# Mutating a minibinder against a Bacillota glutaredoxin family protein

The target is a glutaredoxin family protein from Bacillota.

Target sequence: MVMIHFYTKKACLLCDEAKLMLEFFQDEYDFNVRECDIYTNDLWLEKYQLLIPCVKVNNAILDASQLNWETLRNFLDQYVGNKR

Starting binder sequence: MNIKMSPSTRRTFDRASKSTQRRFVEIYEEAERAAGGDAELFRELMFEAAKEIHKEKKPELFEVLMMFYQSL

A model of the two together, with the target as the first chain:
């Protein structure tokens, strides 16, 4: 089962939107989500503060500038596959 | 219908069941009326509606709502 790292923060509308999309697609694709609040880890804040909300699988990343309904579905197709 | 949609959103709307189409139009019209011309309030109301539909486990309607919302 694939683990998606979701880099996020509190009080972030775009992050809330991304979270809802991930929850929806969990019914269609077989993956787990690790929510990574960047303000709880200095390395995450340093690396991701300009990229959130973003989703990462291994070395592949889909950052805030690219993340929407269609790009997330394509990303899941490529890195998770349609398992359900 | 005079609701402006992106091409991909319109395709998804057109493929949806009639009950989903009707419910989407109802949600849109309620939000438009409540917003009274305030574009930011309209966006907020549409997102709140999408959150509610997600909780109600209505995936077809949720997809149309989220695609529409992200095109605003």
């Amino acid at each position: 089962m694939v683990m998606i790292h979701f880099y996020t923060k509190k009080a972030c509308l775009l992050c809330d939107e991304a979270k809802l999309m991930l929850e929806f697609f969990q019914d269609e694709y077989d993956f787990n989500v690790r929510e990574c609040d960047i303000y709880t880890n200095d390395l995450w804040l340093e690396k991701y503060q300009l990229l959130i909300p973003c989703v990462k699988v291994n070395n592949a990343i889909l950052d805030a500038s690219q993340l929407n309904w269609e790009t997330l579905r394509n990303f899941l197709d490529q890195y998770v596959g349609n398992k359900r | 219908m005079n609701i402006k949609m992106s091409p991909s959103t319109r395709r998804t709307f057109d493929r949806a069941s009639k009950s989903t189409q009707r419910r989407f139009v109802e949600i849109y019209e309620e939000a438009e009326r409540a917003a009274g011309g305030d574009a930011e309030l309209f966006r907020e109301l549409m997102f709140e509606a999408a959150k509610e539909i997600h909780k109600e486990k209505k995936p077809e309607l949720f997809e149309v709502l989220m695609m529409f919302y992200q095109s605003l």

All structures and outcomes described here are computed predictions, and none has been measured in an experiment.

## R43K and F47V

Should R43K and F47V be made in the binder, recognition of the target is predicted to deteriorate. In the starting design, binder F47 on helix 3 lies against target L13, E17 and L20, while binder R43 grazes target E17. The mutant cannot be placed reliably on the target. Valine may be too short to replace the ring, although the two mutations are not tested separately.

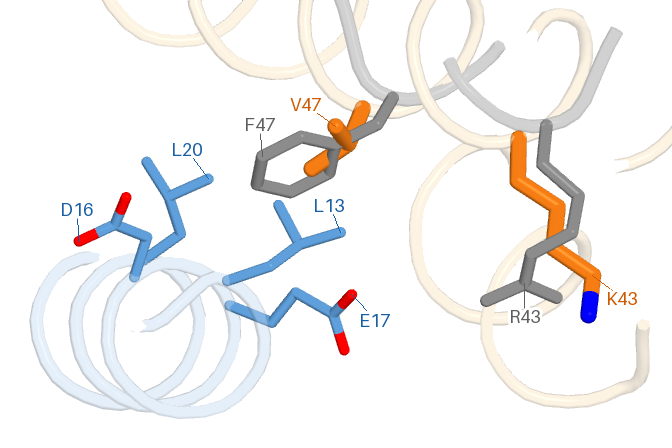
F47V and R43K beside target L13, D16, E17 and L20, with old side chains gray, new ones orange and target residues blue. The close-ups each come from a single predicted structure, whose polar contacts are dashed; the description keeps to bonds found in a majority of the models.

## R43S and Q70H

Within the binder, R43S and Q70H decrease predicted affinity for the target. Binder Q70, on helix 4, touches target M21 and N68 and hydrogen-bonds to the backbone of target W69. No dependable complex emerges, but a rigid histidine ring might miss the bond that glutamine reaches.

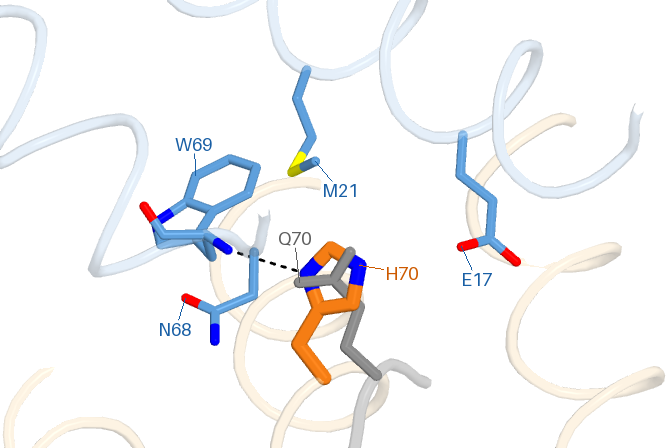
Q70H near target E17, M21, N68 and W69.

## S8E, F47Y, E63F and M66E

Following S8E, F47Y, E63F and M66E, the target is expected to be bound far worse than by the running best, still the starting design. The mutant's position is uncertain, and several causes are plausible. S8E puts an acid where serine hydrogen-bonds to target E70, E63F removes a salt bridge to target R73, and M66E brings charge against hydrophobic target M21 and W69.

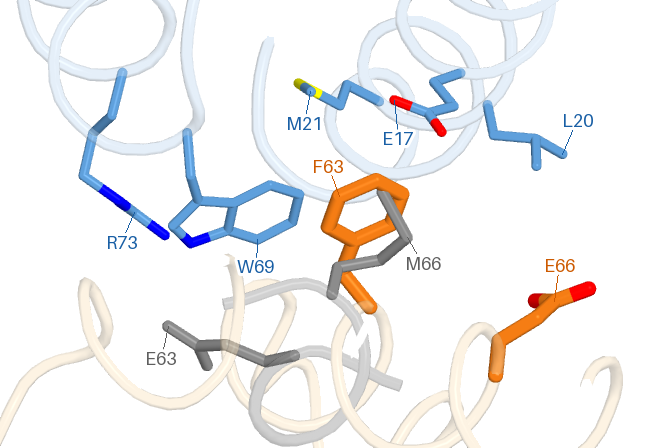
E63F and M66E with target M21, W69 and R73.

## A31I and M66F

Carrying A31I and M66F, the binder is improved in predicted binding relative to the running best. On helix 4, binder F66 keeps methionine's contacts with target M21 and W69 and also reaches target E17 and L20. Binder position 31, on helix 2, has no lasting target contact before or after. The broad ring is therefore the likelier cause, though isoleucine could help within the binder's fold. Both mutations are carried forward.

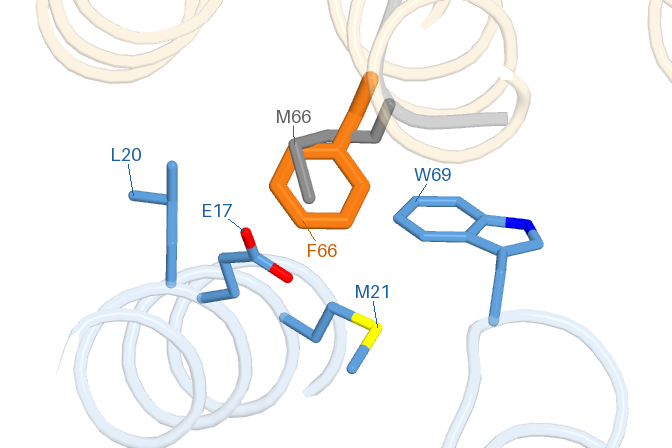
M66F among target E17, L20, M21 and W69.

## R43A, F47Y, K57E and E63V

Per the model, combining R43A, F47Y, K57E and E63V probably impairs recognition of the target severely. In the running best, binder R43 and E63 form salt bridges with target E17 and R73, respectively. The mutant, which has no convincing placement, can make neither. K57E, in a binder loop, may also repel target D27.

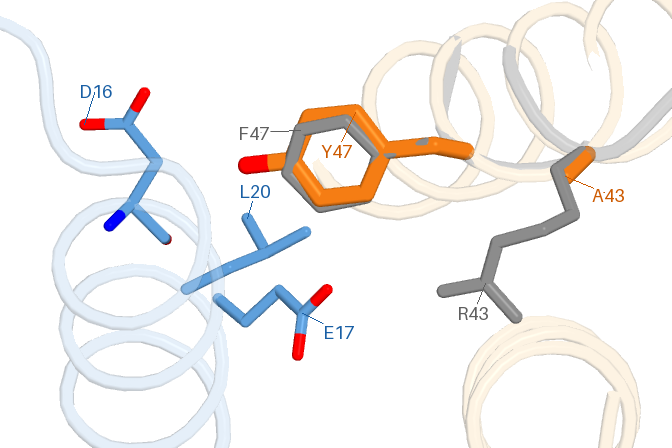
F47Y and R43A, overlaid on the earlier design's pose, near target D16, E17 and L20.

## E63D and Q70H

Should E63D and Q70H be made, predicted recognition of the target will deteriorate sharply. Aspartate keeps the charge of binder E63 but has less reach toward target W69 and R73. Q70H again threatens the hydrogen bond to the backbone of target W69. Without a trustworthy complex, both explanations remain inferences.

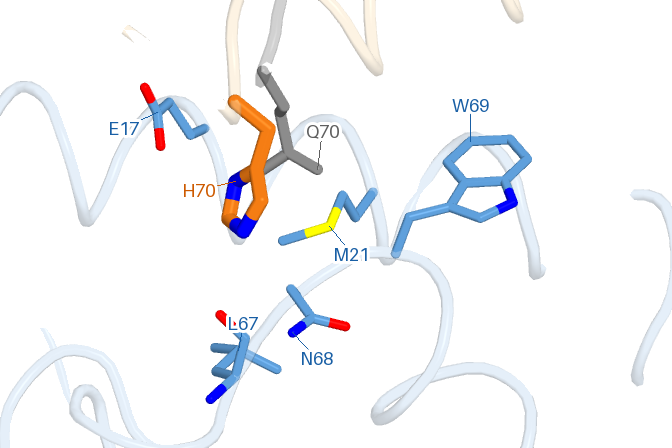
Q70H beside target M21, L67, N68 and W69.

## F47Y and Q70M

Within the binder, F47Y and Q70M leave predicted affinity about the same. Binder Y47 contacts target L13 and L20, whereas phenylalanine covers target D16, E17 and L20. Binder M70 gives up the backbone hydrogen bond and rests against target E17 and M21. Elsewhere, binder H54 trades packing for a hydrogen bond with target E23, binder E63 reaches target F24, and binder F62 loses target L20 and W69. Gains and losses appear to cancel, and neither mutation is kept.

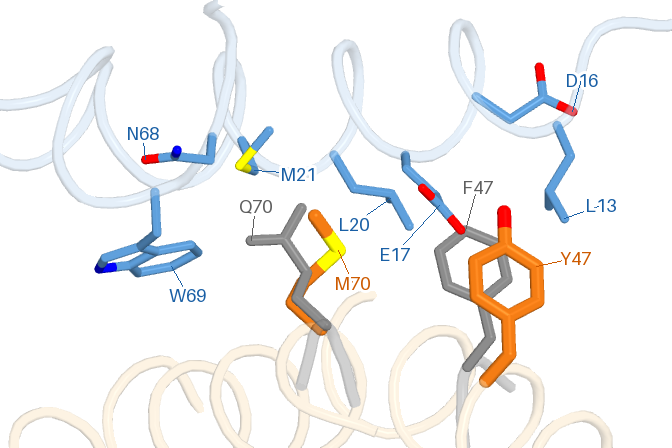
F47Y and Q70M with target L13, E17, L20, M21 and W69.

## H54Y and F66K

Following H54Y and F66K, the target is predicted to be bound far worse than by the running best. Binder H54, on helix 3, meets target L20, E23 and F24, while binder F66 occupies a largely hydrophobic patch. The new contacts are unresolved. Burying lysine's charge is a likely cost, though the tyrosine may contribute.

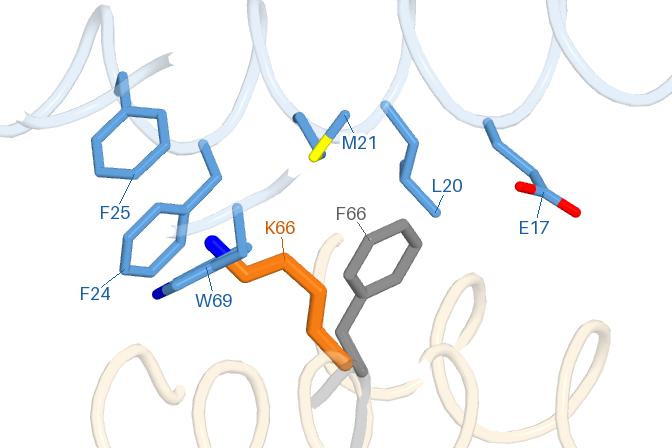
F66K, superimposed on the earlier design's pose, amid target E17, L20, M21 and W69.

## R43P and Y69W

Carrying R43P and Y69W, the binder is greatly impaired in modelled binding relative to the running best. Both original residues engage target E17, binder R43 through a salt bridge and binder Y69 through packing and a hydrogen bond. The mutant finds no clear binding mode. Proline removes the charge and may distort helix 3, while tryptophan lacks tyrosine's hydroxyl.

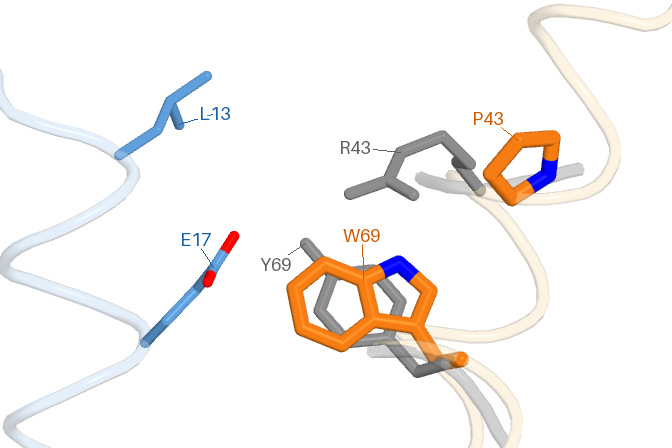
Y69W and R43P near target L13 and E17.

## R43H, F47Y, P59M and F62M

Per the model, the set R43H, F47Y, P59M and F62M probably impairs recognition of the target. Binder H43 loses the salt bridge to target E17, and binder Y47 no longer reaches target D16. Binder M59 keeps target F24 and adds target D27, while binder M62 retains target L20, F24 and W69. Binder H54 gains a hydrogen bond to the backbone of target F24, and binder K57 a salt bridge with target D27, but these apparently do not offset the losses.

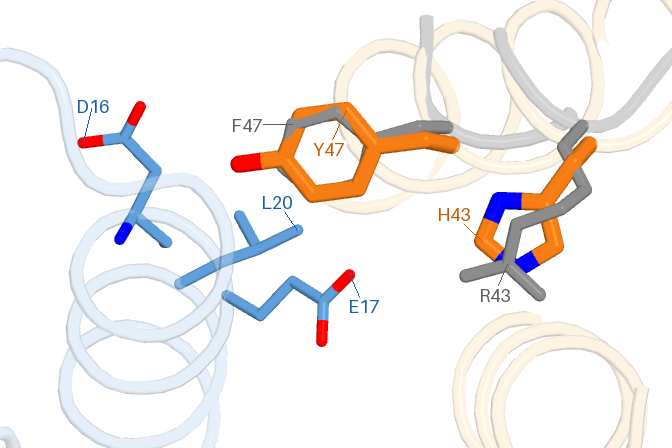
F47Y and R43H beside target D16, E17 and L20.

## P59F and E63I

Should P59F and E63I be made, recognition of the target is expected to deteriorate greatly. Binder P59 sits against target F24, early in helix 4, where proline often fits well. Phenylalanine may crowd that site, and isoleucine cannot form a salt bridge with target R73. The modelled complex is too uncertain to distinguish these effects.

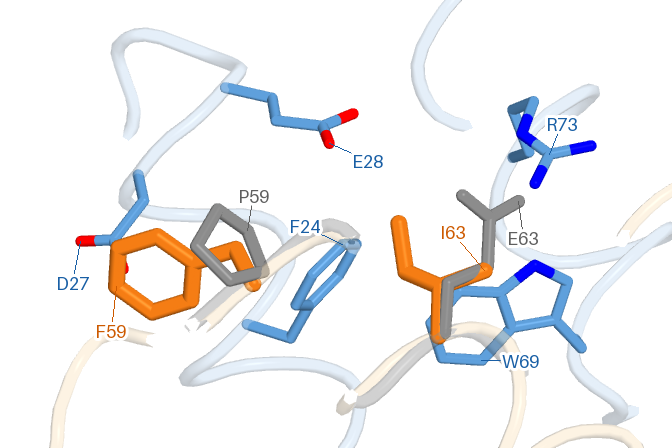
E63I and P59F, laid over the earlier design's pose, with target F24, D27, W69 and R73.

## H54V and F66R

Within the binder, H54V and F66R strongly decrease computed affinity. Valine offers less surface than histidine to target L20, E23 and F24, and arginine introduces charge beside target M21 and W69. No reliable arrangement is found, as with glutamate or lysine at binder position 66. This suggests that the site disfavors either charge, although each mutant carries other changes.

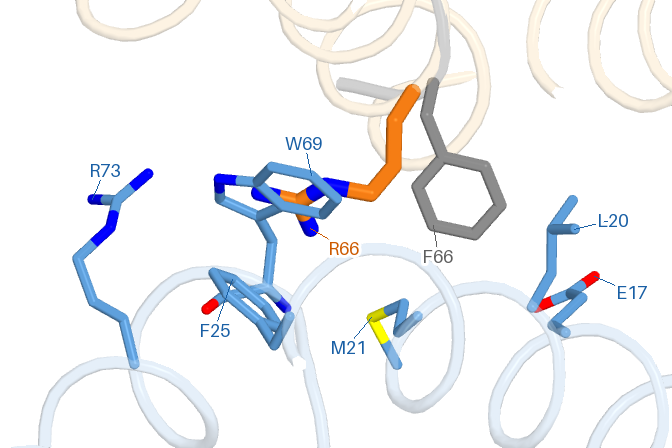
F66R, placed in the earlier design's pose, among target L20, M21, W69 and R73.

## P7E, H54F, E63Q and Y69R

Following P7E, H54F, E63Q and Y69R, the target is predicted to be bound better than by the running best. Binder F54 meets the same target residues as histidine, L20, E23 and F24, with a more hydrophobic ring. Binder R69 replaces a hydrogen bond to target E17 with a salt bridge. Binder Q63 stays against target W69 without bridging to target R73, so that bridge is dispensable here.

Binder position 7 has no persistent target contact in either form. Elsewhere, binder R11 gains a salt bridge with target E70, and binder F66 loses touch with target L20. No single mutation can be credited, and all four are carried forward.

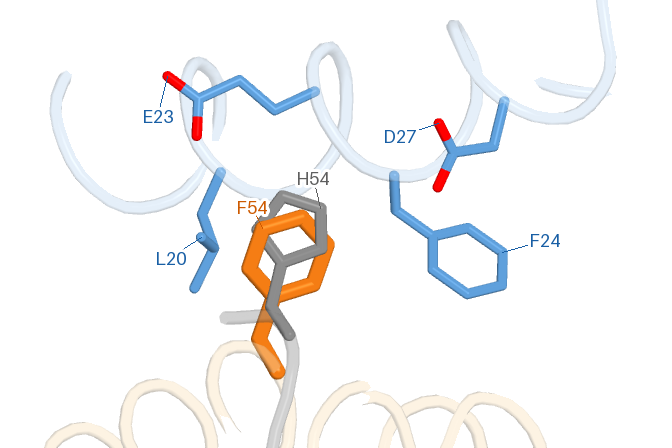
H54F with target L20, E23, F24 and D27.

## P59N and F66Y

Carrying P59N and F66Y, the binder is severely impaired in predicted binding relative to the running best. Both mutations add polarity at largely hydrophobic contacts: binder P59 faces target F24, and binder F66 faces target E17, M21 and W69. The mutant's orientation is unclear, but burying an amide or hydroxyl without a partner could be costly.

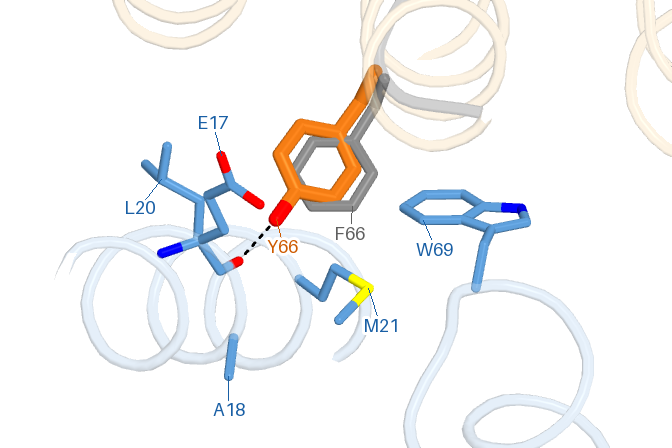
F66Y near target E17, A18, L20, M21 and W69.

## F66Y and Q70Y

Per the model, pairing F66Y with Q70Y probably weakens recognition of the target greatly. Binder Q70 touches target N68 and bonds to the backbone of target W69, in a space that may not admit tyrosine. No credible complex is obtained, and the repeated loss with F66Y adds to the suspicion that its hydroxyl fits poorly.

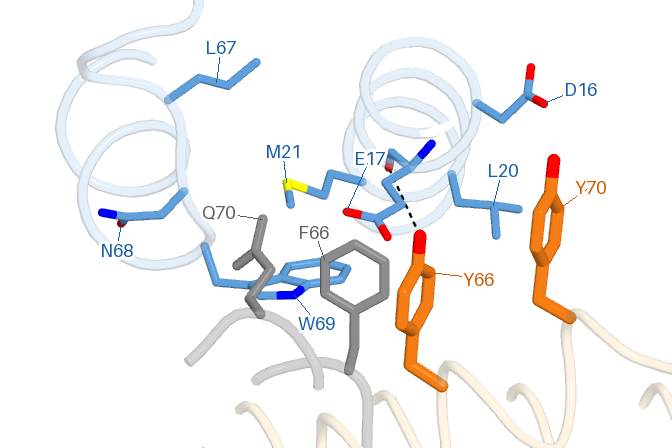
F66Y and Q70Y with target E17, M21, N68 and W69.

## F47K, F62D, Q63A and F66Y

Should F47K, F62D, Q63A and F66Y be made, modelled recognition of the target will deteriorate drastically. Charges replace binder F47 and F62, which both cover target L20. Alanine offers target W69 less surface than glutamine, and F66Y recurs. The mutant has no well-defined position, plausibly because so much hydrophobic packing is removed.

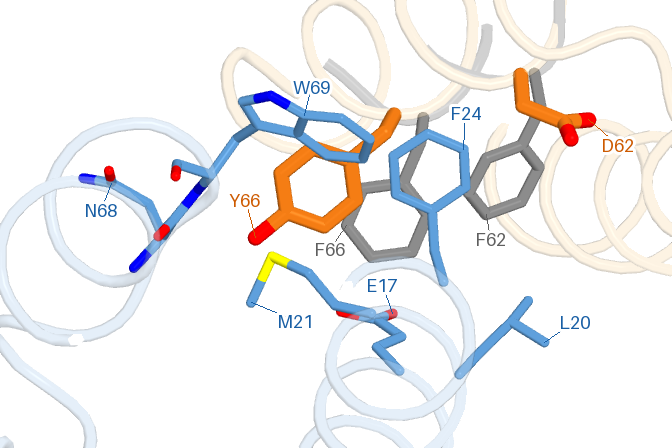
F66Y and F62D, overlaid on the earlier design's pose, with target L20, M21, F24 and W69.

## S8K and A50I

Within the binder, S8K and A50I increase predicted affinity for the target. On helix 1, binder S8 only brushes target E70, whereas lysine lies along it and forms a salt bridge; the bridge from binder R11 is lost. On helix 3, binder I50 lightly touches target L20, where alanine has no steady contact. Either better charge pairing or added hydrophobic surface could explain the gain. Both mutations are kept.

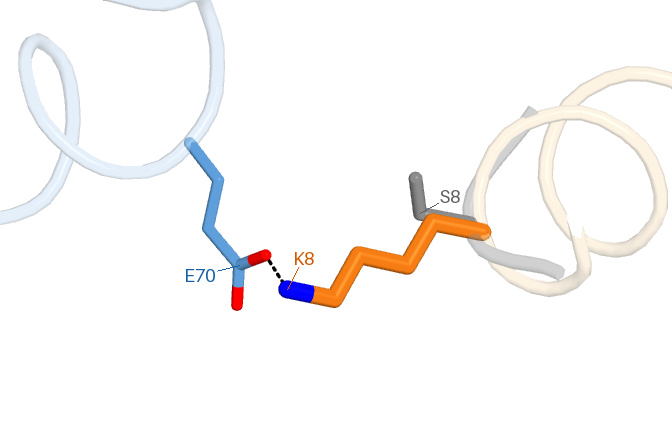
S8K beside target E70.

## I50R and M67Q

Following I50R and M67Q, the target is expected to be bound far worse than by the running best. Arginine brings charge near target L20, and glutamine replaces the methionine resting on target W69. The new contacts cannot be assigned with confidence, but both mutations plausibly mismatch polar groups with hydrophobic surface.

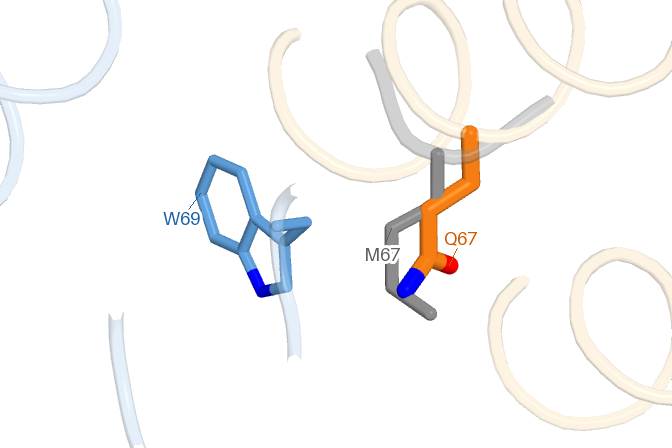
M67Q beside target W69.

## What this target wants from a binder

The best design overall carries P7E, S8K, A31I, A50I, H54F, E63Q, M66F and Y69R. It is predicted to bind far better than the starting design, through a confidently modelled interface.

Final binder sequence: MNIKMSEKTRRTFDRASKSTQRRFVEIYEEIERAAGGDAELFRELMFEAIKEIFKEKKPELFQVLFMFRQSL

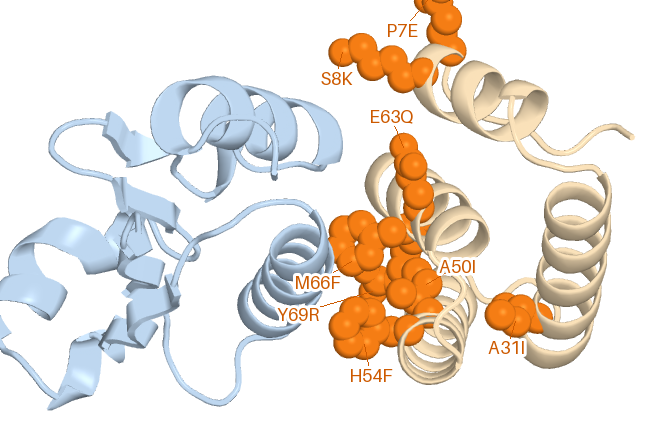
The final complex, with the target pale blue, the binder pale orange and side chains that differ from the start as orange spheres.

The predictions favor a hydrophobic face on binder helices 3 and 4 that covers target L20, M21, F24 and W69. Phenylalanines at binder positions 47, 54, 62 and 66 carry this face, supported by P59, M67 and, marginally, I50. Around it, they favor positive side chains opposite target acids, with binder K8 meeting target E70, binder R69 meeting target E17, and binder R43 retained. Glutamine suits binder positions 63 and 70 beside target W69, although M70 is tolerated together with Y47.

The changes to avoid, inferred from mutants with several mutations each, are charge or a hydroxyl at binder position 66, charged or strongly polar groups elsewhere on the hydrophobic face, histidine or tyrosine at position 70, and proline within helix 3.